Our starting design is a nanobody that sits with all three CDR loops against a phage tail protein from Eubacteriales. Every structure and binding outcome here is computed, and none is measured.

The target sequence is: MNKDKMILKDNTTIELEAGASLSNIQVAAADRAGMVAIWKKMTADNLSSVQIQTGAGLTVGTYTDLVLVSETSAVSSDGSVLTSYRFREKTDEEKRLDALEEGQEVLNGAVDDLGKATSDLADQIGGEQ

The starting nanobody is: QVQLQESGGGLVQAGGSLRLSCAASGRTFSNLSTGWFRQAPGKEREFVTAINGGGDDTNYADSVKGRFTISRDNAKNTAYLQMNSLKPEDTAVYYCAGVGFFSILREEDVVYWGQGTQVTVSS

Predicted complex (target, then binder):
């Protein structure tokens, strides 16, 4: 049977040894170098849109803004690595805070733009001769 | 440590076929997405095709779609590239590549490289 899959925002597809729970997503790698390559894909941007599919291709989970809580790797004597990832979804509170922070960044940009425009106008008026 | 070794390259007339093999060392081949890149003289190495560890997902560069088929046999730790309807522009060194995830691979995504095998397509 084909393995379940975790599909990241950039369409990176990672085959899972276990994926029934976000608290225990297990991924096998051939060695440490392979594990590091997979780990590098676990960015906040890539985790902002995640699908879990069965080996048959059925989507059984769709998540926005997963948070990587922890990772634990076990290295076997043959050099293979099994990594257990713990993920969680952002809370409604965290999502509201992110939205407020994004709005503040937009507002700060508008205030900066207005301040620059006001300063340019002031220079223009004061410099007219 | 994963080691990849290509075989099956050679000289073939245009319109002909070749089958490349990529044999992997180690017990974890089924956890490894494999693929092929190629490099023609004076050109950058380019993505050709990839297949995931389970063998159920494949990607192909537009230039080879319909002519090339990637497959794998995990019991033999080997991936295959069947190249049909070969053209002179397919002439290149073909490199087997490996990584632990599946995507349209860029050269910087690759963790394991083979040594390369020459494919020459004569007119």
């Amino acid at each position: 049977m084909n393995k379940d899959k975790m599909i990241l925002k950039d369409n990176t597809t990672i085959e899972l040894e276990a994926g029934a729970s976000l608290s225990n997503i297990q991924v096998a790698a051939a060695d440490r170098a392979g594990m590091v390559a997979i780990w590098k894909k676990m960015t906040a941007d890539n985790l902002s849109s995640v699908q879990i599919q069965t080996g048959a291709g059925l989507t059984v989970g769709t998540y926005t803004d997963l948070v990587l809580v922890s990772e634990t790797s076990a290295v076997s004597s043959d050099g293979s690595v099994l990594t257990s990832y713990r993920f969680r979804e952002k809370t409604d509170e965290e999502k509201r805070l992110d939205a407020l922070e994004e709005g503040q960044e937009v507002l700060n940009g508008a205030v900066d733009d207005l301040g620059k425009a006001t300063s340019d106008l002031a220079d223009q008026i004061g410099g007219e001769q | 440590q994963v080691q990849l070794q290509e075989s099956g390259g050679g000289l073939v007339q245009a319109g002909g076929s070749l089958r490349l093999s990529c044999a992997a060392s180690g017990r974890t081949f089924s956890n490894l997405s494999t693929g092929w890149f190629r490099q023609a003289p004076g050109k950058e190495r380019e993505f050709v095709t990839a297949i995931n560890g389970g063998g159920d997902d494949t990607n192909y560069a537009d230039s080879v779609k319909g002519r090339f088929t990637i497959s794998r046999d995990n019991a033999k730790n080997t991936a295959y590239l069947q190249m049909n309807s070969l053209k002179p522009e397919d002439t290149a060194v073909y490199y087997c590549a490996g990584v632990g995830f599946f995507s349209i691979l860029r050269e910087e995504d690759v963790v394991y490289w083979g040594q390369g095998t020459q494919v020459t397509v004569s007119s």

Numbering runs sequentially along each chain, without an antibody scheme. In CDR1, Thr28 and Asn31 rest on the target's Ala30 and Ala28. CDR2 hydrogen-bonds to target Glu15, while its Asp56 and Asp57 form salt bridges with target Lys5. In CDR3, Phe101 lies against the target's Thr12 and the helix bearing Ala37, Ile38 and Lys41. Phe102 pairs backbones with target Thr13, and Tyr112 meets target Asp31 and Gly34. This design is our current lead, and each round mutates whichever design holds that place.

We begin with Y112E, and the prediction is far poorer binding. The tyrosine leans on target Asp31 and hydrogen-bonds to both it and the Gly34 backbone. Glutamate removes the ring and brings a negative charge toward an aspartate, which may be why no reliable pose emerges.

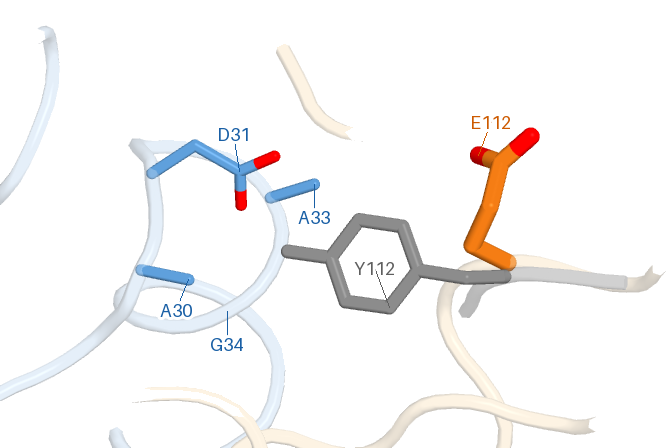
Y112E is shown near target Ala30, Asp31, Ala33 and Gly34, with the old side chain gray, the new one orange and the target's residues blue. Only one of the repeated predictions is pictured each time, with dashes for its possible hydrogen bonds; the discussion ignores those that don't recur across predictions.

In the variant with T28K, S103I and R106K, predicted binding is weaker than in the current lead. Lys28 only grazes target Ala30, where threonine packed, and Ile103 makes little contact. Lys106 escapes the arginine's like-charge encounter with target Lys41, but the binder's Gly53 loses its hydrogen bond to target Glu15. We cannot single out one mutation.

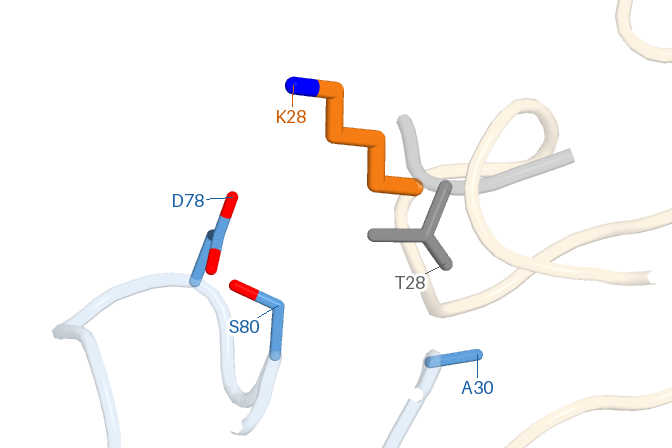
T28K is shown with target Ala30, Asp78 and Ser80.

Following F101L and Y112H, the modelled complex shows greatly impaired binding. Leucine keeps most of the phenylalanine's neighbours but misses target Ala37. Histidine still hydrogen-bonds to target Asp31, yet gives up the packing there and the bond to Gly34. Both smaller side chains may fill their sites less well.

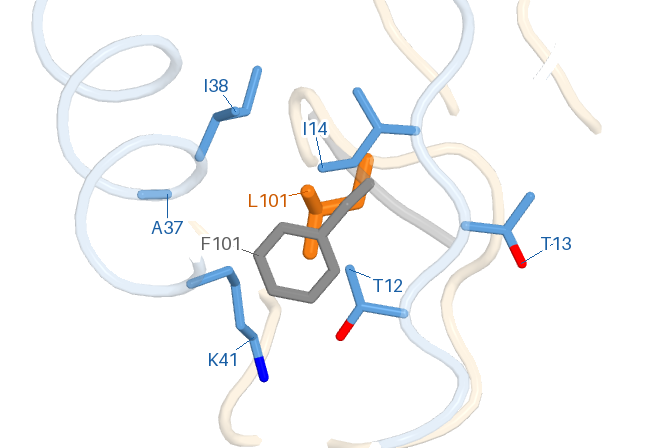
F101L is shown among target Thr12, Ala37, Ile38 and Lys41.

Computationally, the binder carrying S103G, V111A and Y112K binds far less favorably than the current lead. It cannot be placed with confidence, so we know only what is disturbed: valine's packing on target Ala33, tyrosine's contacts, and serine's faint touch on target Thr12. In this company, a positive charge facing target Asp31 seems no substitute for tyrosine.

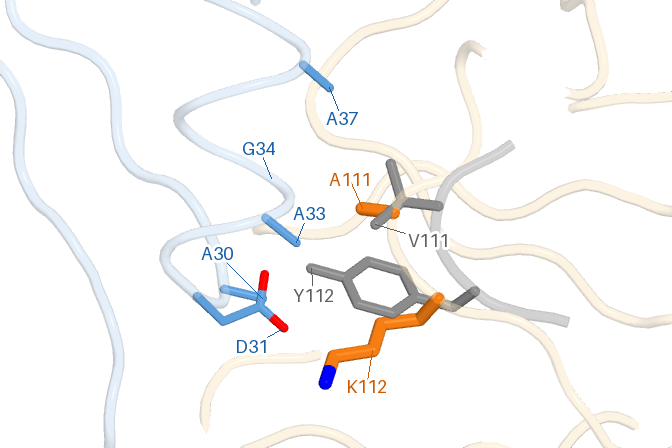
Y112K and V111A are shown with target Asp31, Ala33 and Gly34.

With G54S, F102W and Y112D, predicted binding goes down sharply, again without a dependable pose. The original residues hydrogen-bond to target Glu15, Thr13 and Asp31, respectively. Another acid at 112 is a plausible cause, given Y112E, though the other mutations could contribute.

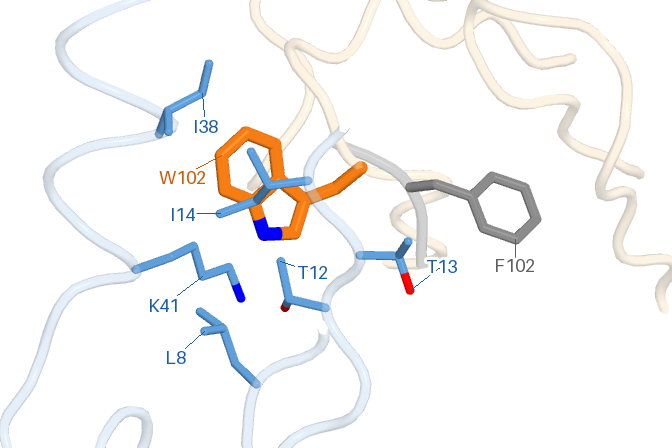
F102W, laid onto the earlier design's pose, is shown near target Thr12, Thr13 and Ile14.

Evaluating D56N suggests poorer binding. The neutral amide removes a like-charge pairing with target Glu15 and hydrogen-bonds to target Asn2, but forfeits the salt bridge to Lys5. The binder's Gly53 and Gly54 also lose their backbone bonds to Glu15, so the aspartate's charge may help hold CDR2 in place.

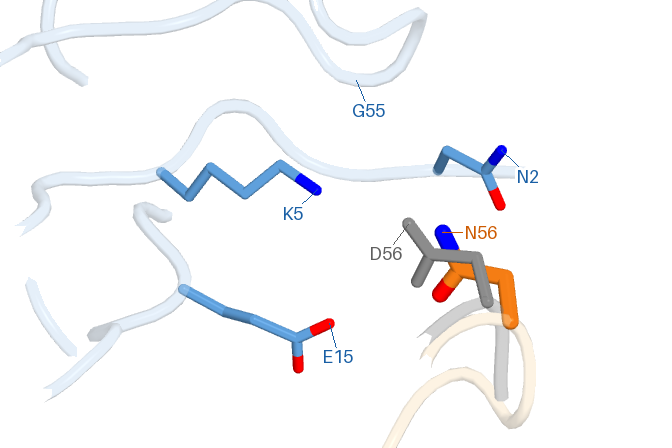
D56N is shown with target Asn2, Lys5 and Glu15.

In the F101R variant, the hold on the target is predicted to be far weaker, and no trustworthy pose is found. Phenylalanine lies against target Ala37, Ile38 and Lys41. A largely nonpolar patch bordered by lysine is probably a poor home for a positive charge.

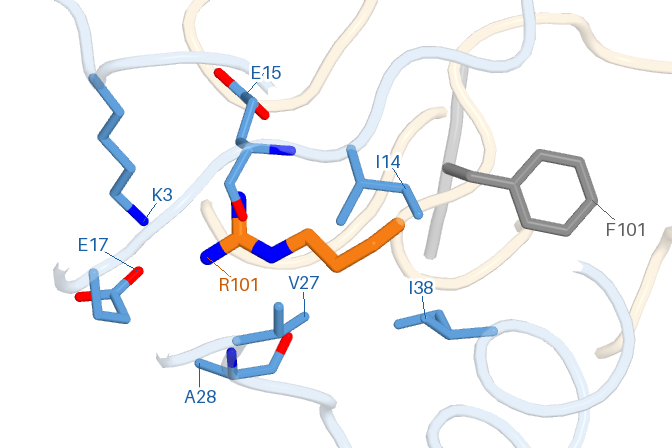
F101R, laid onto the earlier design's pose, is shown with target Ile14, Glu15 and Ile38.

Following G100I, the complex shows severely impaired binding in the calculation. Glycine only brushes target Ile38, and with isoleucine the nanobody has no well-defined placement. A bulky, branched side chain may not fit beside the target helix.

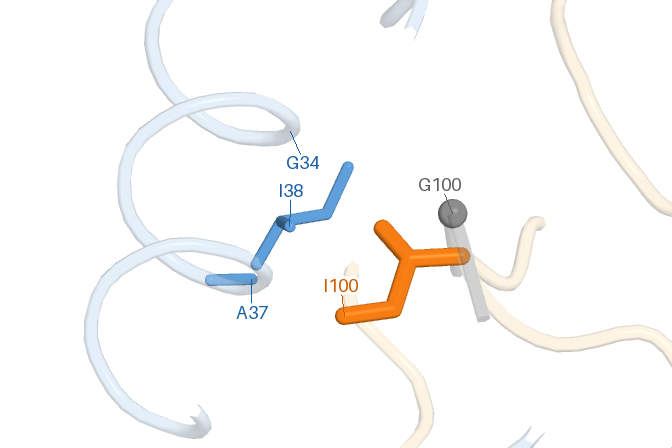
G100I is shown beside target Gly34, Ala37 and Ile38.

Computationally, the binder carrying G100A binds more favorably than the current lead. Where glycine hardly reached the helix, alanine packs against target Gly34 and Ile38. Taken with the isoleucine result, this suggests a gap about the size of a methyl group. We carry G100A forward.

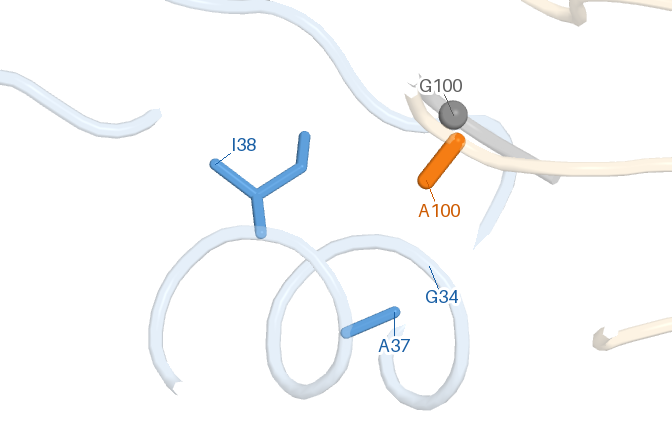
G100A is shown beside target Gly34, Ala37 and Ile38.

With N31Y, T34I and G54S, predicted binding goes up. Asn31 packed only on target Ala28, whereas the broad tyrosine ring also covers Ala29, Ala30 and Ser80. Ser54 keeps the backbone bond to target Glu15 and adds one through its hydroxyl, although the binder's Asn52 loses its own. Position 34 makes no lasting contact either way. The credit cannot be divided, and all three join the current lead.

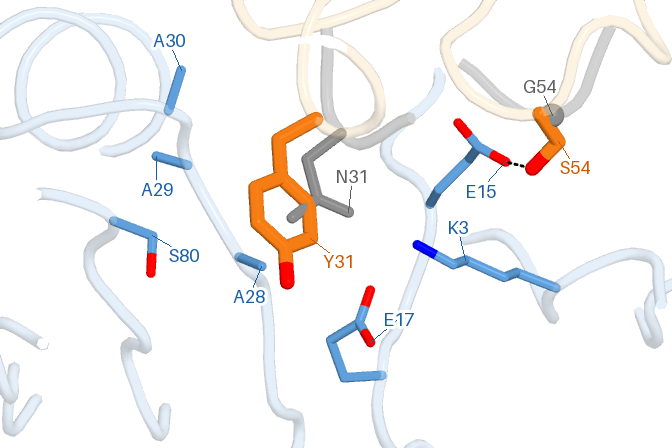
N31Y and G54S are shown with target Glu15, Ala28, Ala29, Ala30 and Ser80.

Modelling A100L with Y112T suggests far poorer binding, and leaves the pose uncertain. Leucine probably overfills alanine's space against target Gly34 and Ile38, while threonine is probably too short to reproduce tyrosine's contacts with target Asp31.

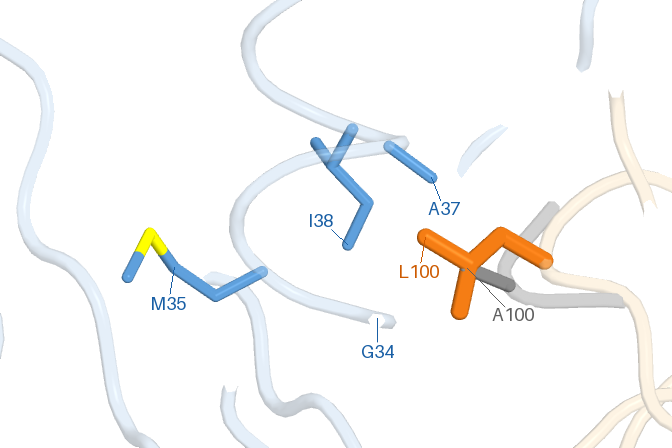
A100L is shown with target Gly34, Met35, Ala37 and Ile38.

In the variant with S33T and I104N, predicted binding is stronger than in the current lead. Neither position holds a steady contact with the target before or after, so the contacts do not explain the gain. We keep both mutations.

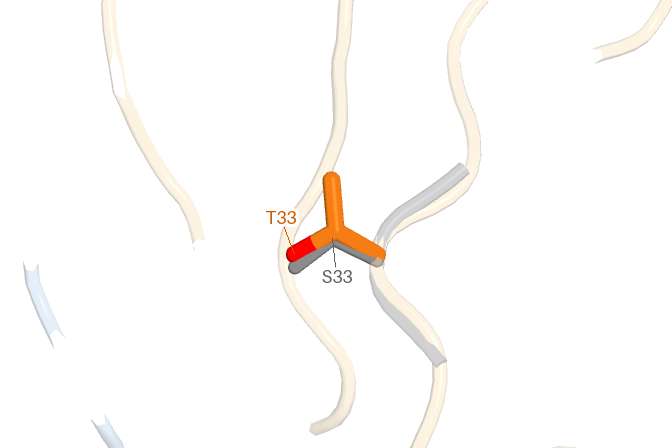
S33T is shown with no target residue near enough to draw.

Following R27W, the modelled complex shows essentially unchanged binding. Tryptophan rests on target Asp78, which arginine scarcely reached, and the binder's Tyr112 recovers a bond to the target's Gly34 backbone that the current lead lacks. The extra contact brings no clear benefit, so Arg27 stays.

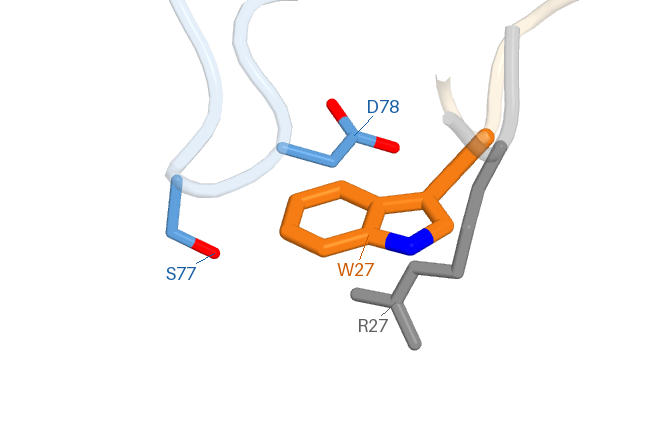
R27W is shown beside target Ser77 and Asp78.

Computationally, the binder carrying F102T binds much less favorably. Threonine preserves the backbone pairing with target Thr13 and even adds a hydrogen bond, but the ring's packing there disappears. The binder's Gly53 and Ser54 also let go of target Glu15, so the ring may help seat the nanobody along this strand.

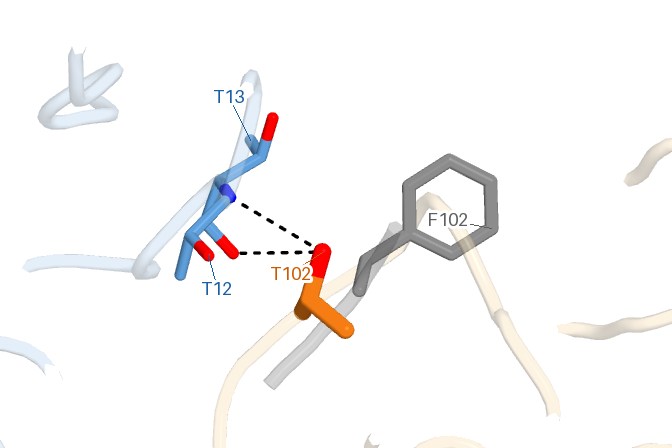
F102T is shown with target Thr12 and Thr13.

With S54T, expected binding stays about where it is. Threonine makes serine's hydrogen bonds to target Glu15 and adds packing against Lys3 and Glu15. The extra methyl appears merely tolerated, and we keep serine.

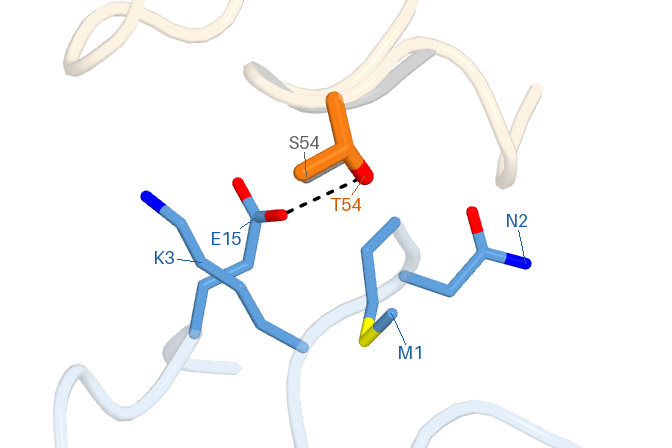
S54T is shown near target Asn2, Lys3 and Glu15.

Modelling L32I suggests roughly unchanged binding. Both isomers rest on target Ala30, which seems to accept either nonpolar shape. The binder's Tyr112 again picks up the bond to target Gly34 without evident gain, and Leu32 remains.

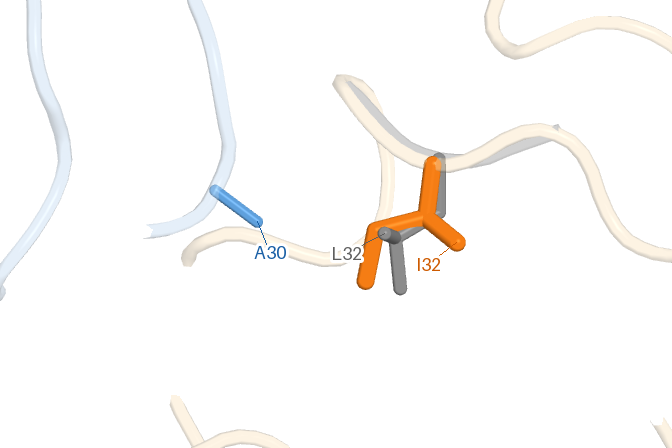
L32I is shown beside target Ala30.

In the variant with A100F and F101N, computed binding is far weaker. The ring at 100 takes over the target patch around Thr12 and Lys41 that Phe101 occupied, and Asn101 hydrogen-bonds to the target's Thr13 backbone. But alanine's contact with target Gly34 goes, as do the backbone bonds from Gly53 and Ser54 to target Glu15. Despite a new salt bridge from the binder's Glu108 to Lys41, moving the ring seems to unsettle the wider interface.

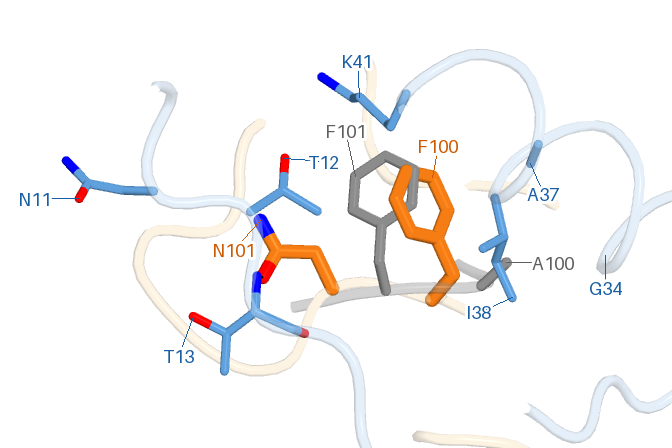
A100F and F101N are shown with target Thr12, Thr13, Gly34, Ile38 and Lys41.

The best design overall therefore carries N31Y, S33T, T34I, G54S, G100A and I104N, and is predicted to bind far better than the start.

Its sequence is: QVQLQESGGGLVQAGGSLRLSCAASGRTFSYLTIGWFRQAPGKEREFVTAINGSGDDTNYADSVKGRFTISRDNAKNTAYLQMNSLKPEDTAVYYCAGVAFFSNLREEDVVYWGQGTQVTVSS

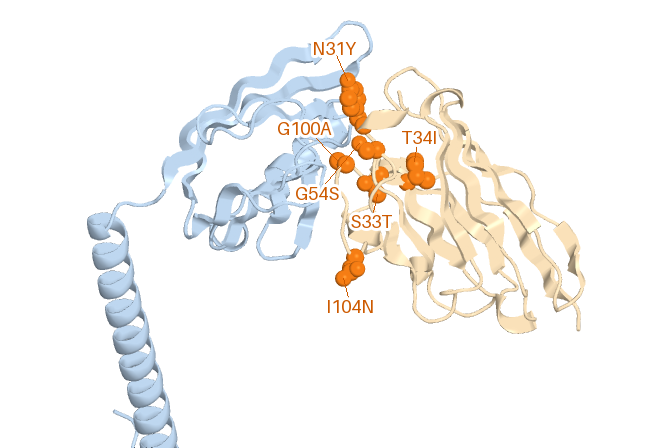
The final complex is shown with the target pale blue, the binder pale orange and the side chains that differ from the start as orange spheres.

So what does this target want from a binder? In CDR3, the predictions favor a small alanine at 100 against the target helix, phenylalanines at 101 and 102 by target Thr12 and Thr13, and tyrosine at 112 on target Asp31. In CDR2, they favor aspartate at 56, alongside Asp57, facing target Lys5, and hydrogen bonds to target Glu15, with serine or threonine serving equally at 54. In CDR1, the favored design spreads Tyr31 and an aliphatic residue at 32 over the target's alanines at 28 to 30, though that tyrosine is never tested alone.

The predictions argue against bulk at 100, a positive charge at 101, neutralizing 56, and trading the ring at 102 for a small polar side chain. Every variant replacing Tyr112 is predicted to bind far worse, although only glutamate is tried on its own. And every variant seen to lose CDR2 backbone bonds to target Glu15 falls behind, so the predictions favor preserving those bonds over adding contacts elsewhere.